# Reshaping a minibinder against a deazaflavin-dependent oxidoreductase

The binder covers a surface with two characters: helices rich in hydrophobic side chains, and adjoining strands and loops rich in polar and positively charged ones. This surface belongs to a nitroreductase family deazaflavin-dependent oxidoreductase from *Candidatus* Binatus sp. Every structure and binding outcome here comes from computation, not experiment.

Target sequence: MASKSFKRLRRVGDRQTLRLTHYGRKTGRPYDVTIWYLVDDDRLYLVSANAARNWVRNVKVRPAISLRVGDEVFDGNVRAITDAQEREKVNRLVERKYWFVIPILRLGRLLRLGRFFASIGIIRDNSIAFEVILADD

Starting binder, 75 residues: PLLSPEVIDYVLRNPDALERPLRDQFQMRRDDERNNDDDDGGGAASDYDYSEEAVLRNARAILQYLREQQQQLQQ

The two are predicted to dock like this:
């Protein structure tokens, strides 16, 4: 059963990334970051390869967020995915959506194109995932 | 090899397929460095070059490697 917000998200079409607005855990200030996301059925997920990212730290404390996908803006709240079976499903979705990108990033690391690549795509022990519960009118 | 011959050929014919994900990763890292809500929250400032030229330079290095791989597969 798709909400009005999810139907709008579906009309935007699939993109490689979205723009997340998250709020500072101490100040409440808005911050923007470009991140990976996944859509499966009527569920929306955000992922990070590194749980120490600032946006992850912020949304753990202040789960209210906004998302921009294409030209459309969505509001919602995150919940952390802690169930192992659900997390494994999200991992498979990441591999399916970003199957082309992940080897390119690994190749950059193999070719030693700088410290930027040293931390990309390898740290699954530190990864974290959230579901976004979109606000619906 | 990390990539199949068909994927190598696709990337060599369509370099934007390489450049766009690299640009996204550069932007993602740059944004994260700017998102420090603490005065000095423990994230280190860095001098990494996030410019368009850096994206293209890295893309060219990867493309050159893929050309060499394709040549080895054809010999």
């Amino acid at each position: 059963m798709a909400s009005k917000s999810f139907k709008r998200l579906r009309r935007v079409g699939d993109r490689q990334t979205l723009r997340l607005t998250h709020y500072g855990r101490k100040t409440g200030r808005p911050y923007d970051v470009t991140i990976w996301y996944l859509v499966d059925d009527d569920r929306l997920y955000l992922v990070s390869a590194n749980a120490a990212r600032n946006w992850v730290r912020n949304v753990k404390v202040r789960p209210a967020i906004s998302l921009r996908v294409g030209d459309e803006v969505f509001d919602g709240n995150v919940r952390a995915i802690t169930d192992a079976q659900e997390r494994e499903k999200v991992n498979r979705l990441v591999e399916r959506k970003y199957w082309f990108v992940i080897p390119i990033l690994r190749l950059g690391r193999l070719l030693r194109l700088g410290r930027f690549f040293a931390s990309i795509g390898i740290i699954r022990d530190n990864s974290i995932a959230f579901e976004v519960i979109l606000a619906d009118d | 090899p990390l990539l199949s011959p068909e994927v190598i050929d696709y990337v060599l014919r369509n370099p934007d397929a390489l450049e766009r994900p690299l640009r996204d990763q550069f932007q993602m890292r740059r944004d994260d460095e700017r998102n420090n809500d603490d005065d000095d929250g423990g994230g280190a400032a860095s001098d990494y070059d996030y410019s368009e030229e850096a994206v293209l330079r890295n893309a060219r290095a990867i493309l050159q490697y893929l050309r060499e791989q394709q040549q080895q597969l054809q010999q």

Each trial makes replacements in the binder and is compared with the incumbent, the best design so far.

## Trial 1: arginine in place of Asp31 and Asn35, tryptophan in place of Asn58

In helix 2, Asp31 forms a salt bridge with target Arg19, and Asn35 hydrogen-bonds to target His22. In helix 3, Asn58 touches target Leu113 and Phe117. Once these replacements are in the sequence, predicted affinity is far lower.

The variant cannot be placed reliably. Arginines facing a positive surface are a plausible cause, but the bulky tryptophan may also contribute.

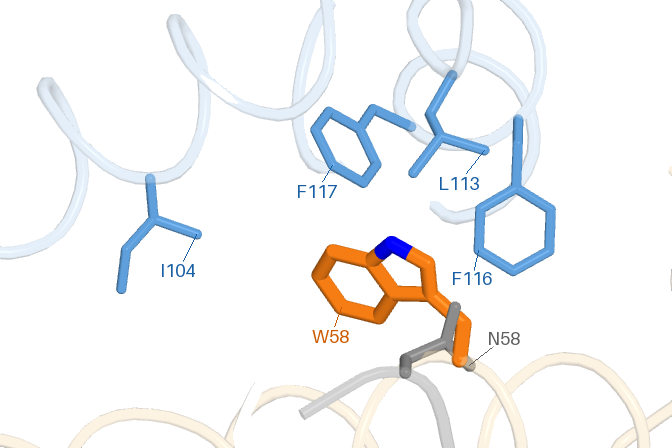
Tryptophan (orange) in place of Asn58 (gray), with target Ile104, Leu113, Phe116 and Phe117 (blue). Only one of the repeated predictions is pictured each time, with dashes for its possible hydrogen bonds; the text counts only contacts that most of the models share.

## Trial 2: glutamate in place of Asp32

Asp32, in helix 2, touches target Arg53 and hydrogen-bonds with target Asn54. Built from the incumbent, the glutamate variant is predicted to be neither stronger nor weaker.

The longer acid still reaches the backbone of target Asn54, which may explain the tolerance. The incumbent stays.

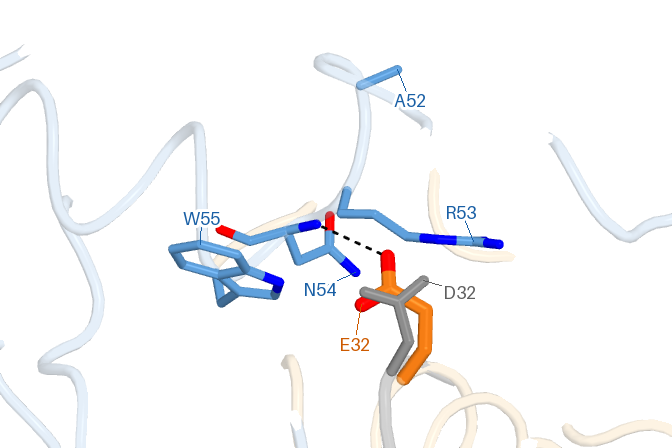
Glutamate in place of Asp32, with target Arg53, Asn54 and Trp55.

## Trial 3: serine in place of Asp37

Asp37, in the loop after helix 2, hydrogen-bonds to the target backbone from Arg25 to Thr27 and to target Tyr31. Next to the incumbent, the serine variant is expected to bind about equally well.

Serine makes no lasting contact and is not kept. The lost network apparently adds little, perhaps because bonds from a flexible loop barely repay the cost of ordering it.

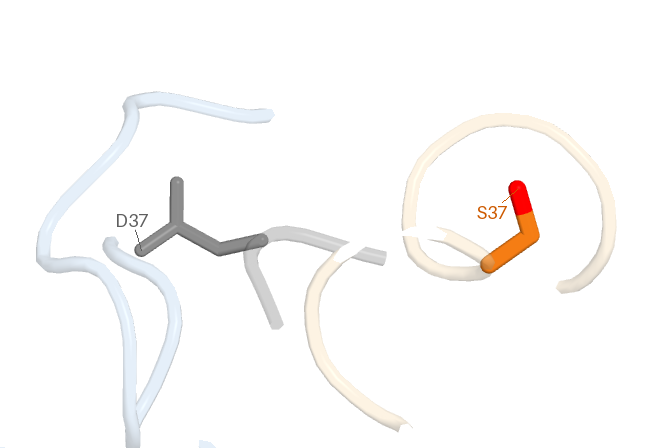
Serine in place of Asp37, with the old binder overlaid on the new pose and no target residue near enough to draw.

## Trial 4: phenylalanine in place of Asp38

The loop residue Asp38 forms salt bridges with target Arg25, Lys26 and Arg57. With phenylalanine in the sequence, computed affinity is essentially unchanged.

The ring only rests against target Arg25. Either this packing compensates, or the salt bridges are worth little in competition with water. Asp38 stays.

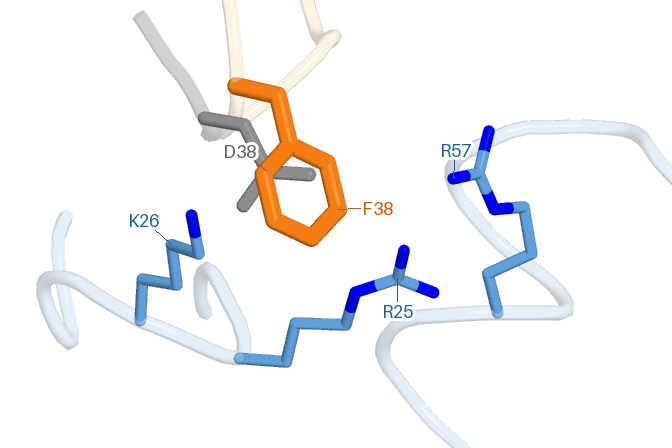
Phenylalanine in place of Asp38, with target Arg25, Lys26 and Arg57.

## Trial 5: arginine in place of Tyr48

Tyr48, further along the loop, lies against target Arg115. The arginine variant is modelled as neither a stronger nor a weaker binder than the incumbent.

Arginine only grazes target Arg115 and Phe116, suggesting that the tyrosine's contact matters little. The replacement is set aside.

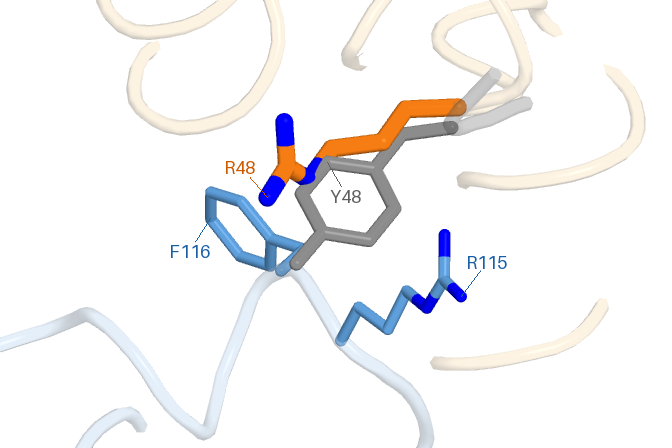
Arginine in place of Tyr48, with target Arg115 and Phe116.

## Trial 6: glutamate in place of Asp24

Asp24, in helix 2, touches target Thr17. Next to the incumbent, the glutamate variant is predicted to bind better, and it becomes the new incumbent.

Glu24 scarcely reaches that threonine, while binder Gln25 shifts from target Phe116 toward Val101. These contacts do not clearly explain the gain. Glutamate generally favors helices more than aspartate does, so it may steady helix 2.

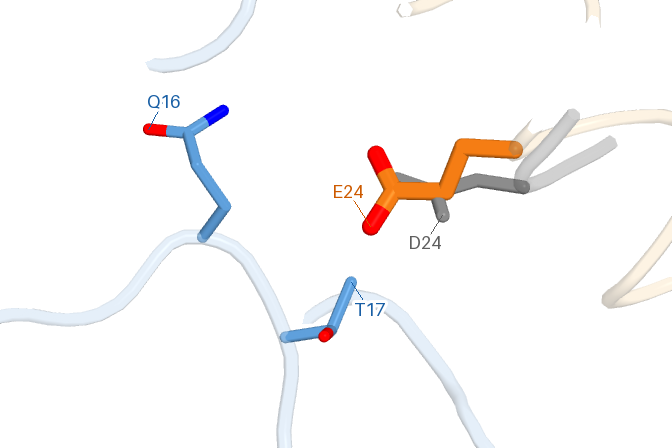
Glutamate in place of Asp24, with target Gln16 and Thr17.

## Trial 7: isoleucine in place of Met28

Met28 reaches from helix 2 to target Thr34 and Ile35 on a strand. Once isoleucine is in the sequence, predicted affinity is far lower.

Isoleucine touches target Thr34 but loses Ile35. Being shorter and branched near the backbone, it probably cannot follow methionine's flexible path to the strand. Met28 stays.

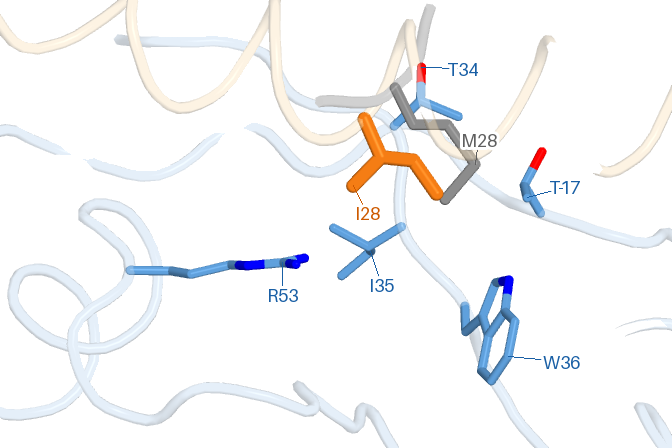
Isoleucine in place of Met28, with target Thr34, Ile35 and Trp36.

## Trial 8: valine in place of Ile62

Ile62, in helix 3, sits against target Leu113. Built from the incumbent, the valine variant is the weaker binder by prediction and is dropped.

Valine merely brushes target Ile104, Leu113 and Phe117. Removing one carbon likely leaves this hydrophobic junction underfilled.

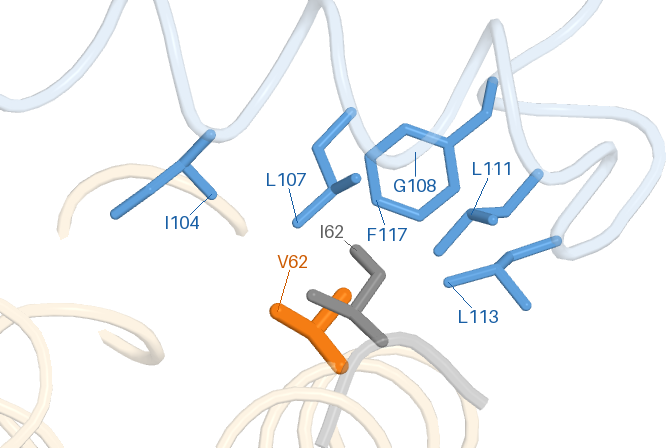
Valine in place of Ile62, with target Ile104, Leu113 and Phe117.

## Trial 9: isoleucine in place of Asp32, leucine in place of Asn36 and Tyr48

Asp32 now hydrogen-bonds to the backbone of target Asn54 and Trp55. In the loop, Asn36 touches target Asn54 and Tyr48 touches target Arg115. Compared with the incumbent, this variant is expected to bind worse.

Ile32 loses the hydrogen bonds, Leu36 hardly meets target Asn54, and Leu48 preserves the contact with target Arg115. Losing the acid at position 32 is a reasonable suspect, though it is not tested alone. None of the replacements is kept.

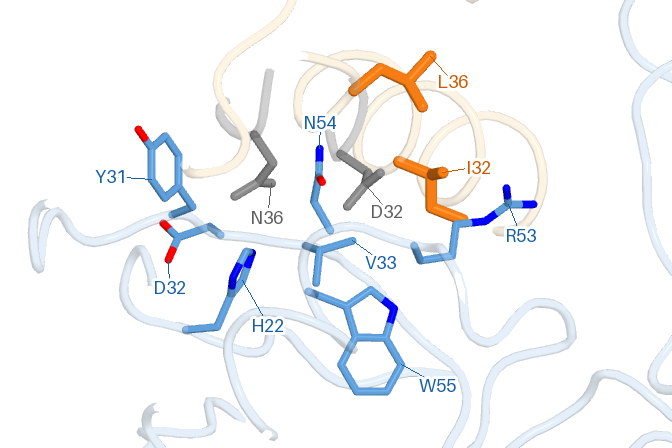
Isoleucine in place of Asp32 and leucine in place of Asn36, with target Arg53, Asn54 and Trp55.

## Trial 10: isoleucine in place of Met28, glycine in place of Asp37, glutamate in place of Tyr50

Met28 touches target Thr34 and Ile35. In the loop, Asp37 has no stable partner in this incumbent, and Tyr50 meets target Phe116. With all three replacements, computed affinity is much lower, and the incumbent stays.

No dependable binding arrangement emerges. Isoleucine at position 28 causes a large predicted loss by itself, so it could account for this one, leaving the effects of the loop replacements unknown.

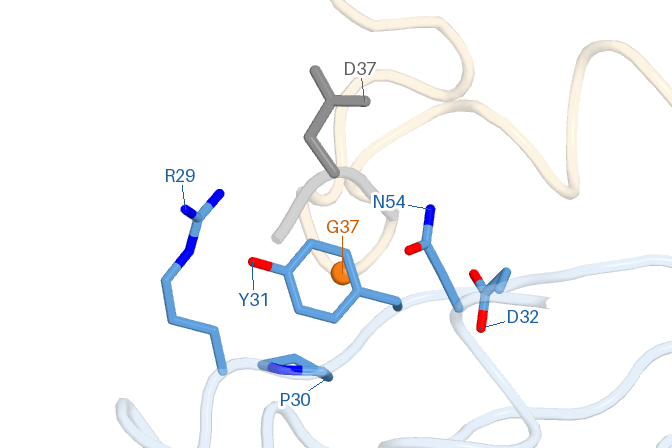
Glycine in place of Asp37, overlaid on the earlier design's pose, with target Arg29, Pro30, Tyr31 and Asn54.

## Trial 11: leucine in place of Tyr65

Tyr65, in helix 3, covers target Leu107 and Leu111. Made from the incumbent, the leucine variant is predicted to be by far the weaker binder and is discarded.

Its position on the target is too uncertain to show new contacts. Hydrophobicity alone seems insufficient here, and the broad ring may be needed to span the target's leucines.

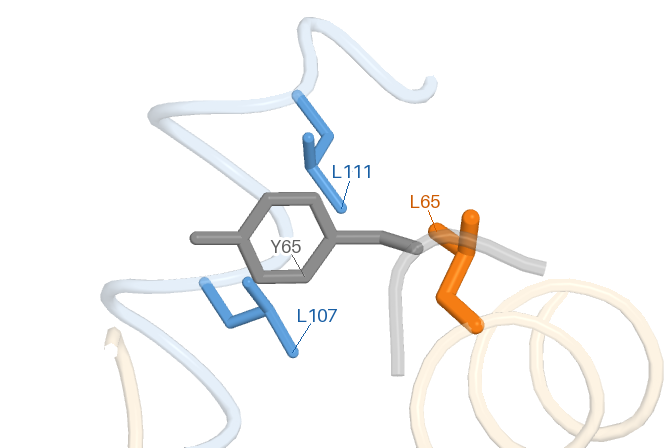
Leucine in place of Tyr65, with target Leu107 and Leu111.

## Trial 12: alanine in place of Pro21

Pro21, in helix 2, touches target Val101. Next to the incumbent, the alanine variant is modelled as binding better, and it is carried forward.

Alanine keeps that contact. In helix 1, binder Val7 gains target Trp99 and Pro103, and binder Tyr10 also reaches target Trp99. Proline lacks the backbone hydrogen used in helical bonding, so replacing it may regularize helix 2 and let helix 1 settle closer.

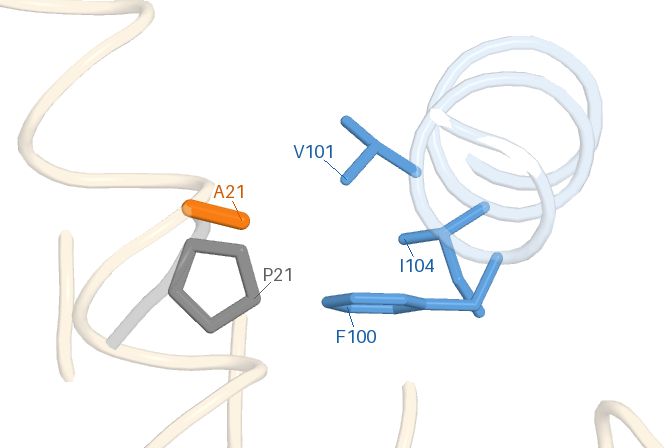
Alanine in place of Pro21, with target Phe100, Val101 and Ile104.

## Trial 13: alanine in place of Glu24, methionine in place of Phe26, glutamate in place of Arg29

Along helix 2, Glu24 grazes target Gln16 and Thr17, and Phe26 touches target Phe116. Arg29 hydrogen-bonds to target Ser119 and lies near the like charge of target Arg53. Once these replacements are in, predicted affinity is higher, and all three enter the incumbent.

Glu29 keeps the hydrogen bond and forms a salt bridge with target Arg53, as binder Asp32 now does too. Ala24 and Met26 make only glancing contacts. Turning repulsion into attraction is an appealing explanation, but no variant separates it from the other replacements.

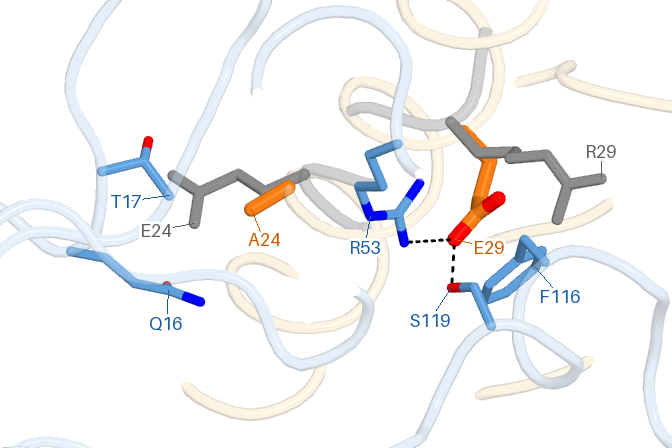
Glutamate in place of Arg29 and alanine in place of Glu24, with target Gln16, Thr17, Arg53, Phe116 and Ser119.

## Trial 14: methionine in place of Tyr10, glycine in place of Ala21, lysine in place of Leu66

Tyr10 in helix 1 touches target Trp99 and Phe100, Ala21 in helix 2 meets target Val101, and Leu66 in helix 3 brushes target Ile104 and Leu107. Built from the incumbent, this variant is computed to be a much weaker binder and is dropped.

The complex is too uncertain to interpret. Lost aromatic packing, a helix loosened by glycine, or a charge beside hydrophobic residues could each contribute.

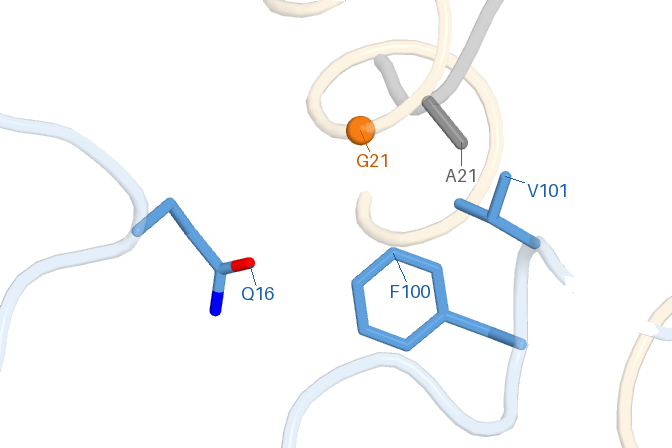
Glycine in place of Ala21, with target Gln16, Phe100 and Val101.

## Trial 15: methionine in place of Asn58

Asn58, in helix 3, now touches target Leu113. Beside the incumbent, the methionine variant is predicted to bind about equally well.

Methionine meets target Phe116 and Phe117 instead, apparently an even exchange. Asn58 stays.

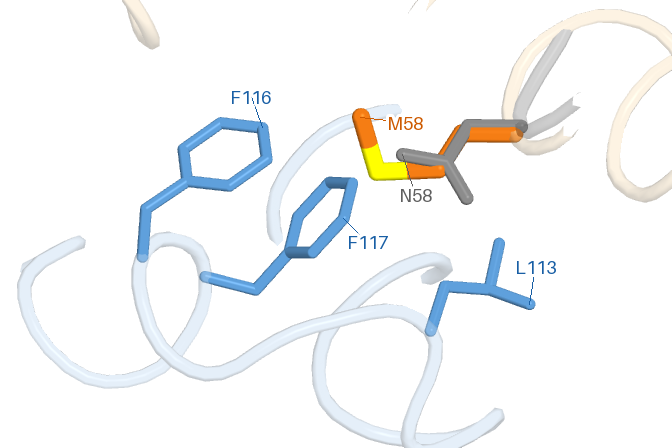
Methionine in place of Asn58, with target Leu113, Phe116 and Phe117.

## Trial 16: glutamine in place of Ala17

Ala17, early in helix 2, rests on target Phe100. With glutamine in the sequence, expected affinity is about the same.

Glutamine touches the same ring, and its polar end probably adds little there. Ala17 stays.

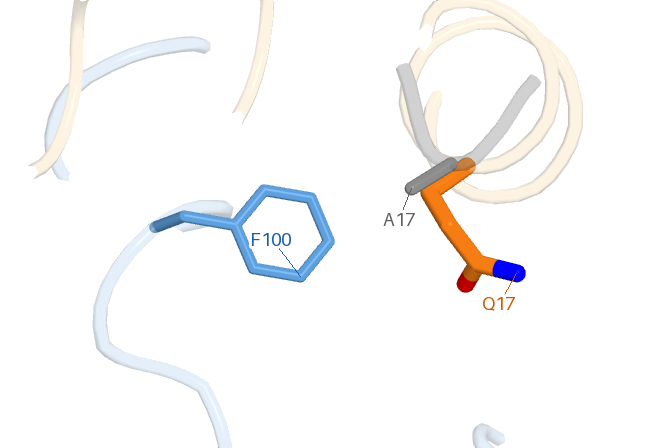
Glutamine in place of Ala17, with target Phe100.

## Trial 17: glutamate in place of Asp32

Unlike in trial 2, Asp32 has a salt bridge to target Arg53 alongside its hydrogen bonds with target Asn54. Built from this incumbent, the glutamate variant is predicted to be neither stronger nor weaker, and is not kept.

Glu32 loses the salt bridge but retains the hydrogen bonds, suggesting that they matter more at this position.

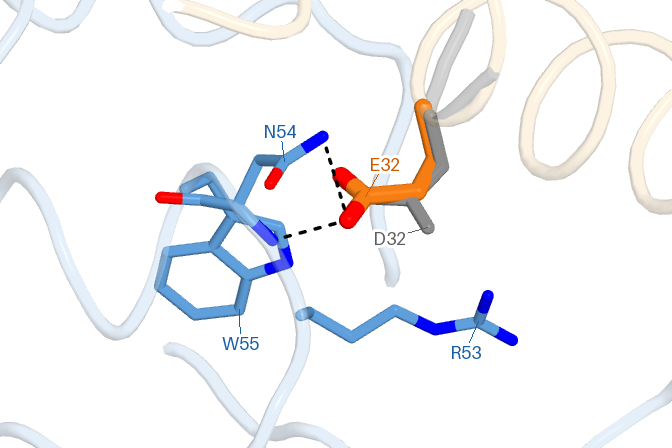
Glutamate in place of Asp32, with target Arg53, Asn54 and Trp55.

## The final design

The best design is the incumbent from trial 13, which is predicted to bind far better than the start and has a confidently modelled interface. It carries alanine in place of both Pro21 and Asp24 (the latter by way of glutamate), methionine in place of Phe26, and glutamate in place of Arg29.

Final sequence: PLLSPEVIDYVLRNPDALERALRAQMQMERDDERNNDDDDGGGAASDYDYSEEAVLRNARAILQYLREQQQQLQQ

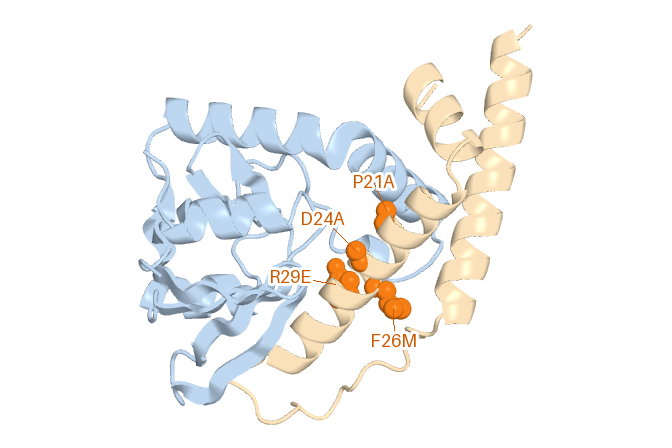
The final complex, with the target pale blue, the binder pale orange, and side chains that differ from the start as orange spheres.

## What this target wants from a binder

On the hydrophobic side, the predictions favor side chains large enough to cover the surface: an aromatic ring at binder position 65 over target Leu107 and Leu111, and isoleucine at 62 against target Leu113. Binder Val7 and Tyr10 cover target Trp99 and Phe100, apparently helped by a helix-friendly alanine at 21.

On the polar side, they favor a long, flexible methionine at binder position 28 against the target strand. Evidence from combined replacements also points to an acid at 29 facing target Arg53, and either acid at 32 to bond with the backbone of target Asn54. Binder positions 17, 37, 38, 48 and 58 tolerate the single replacements tried, so a rich set of contacts need not mark an essential residue.

The predictions disfavor isoleucine at 28, smaller side chains at 62 and 65, and proline at 21. More tentatively, they argue against glycine at 21, a hydrophobic residue at 32, and arginines on helix 2 facing the target's positive charges.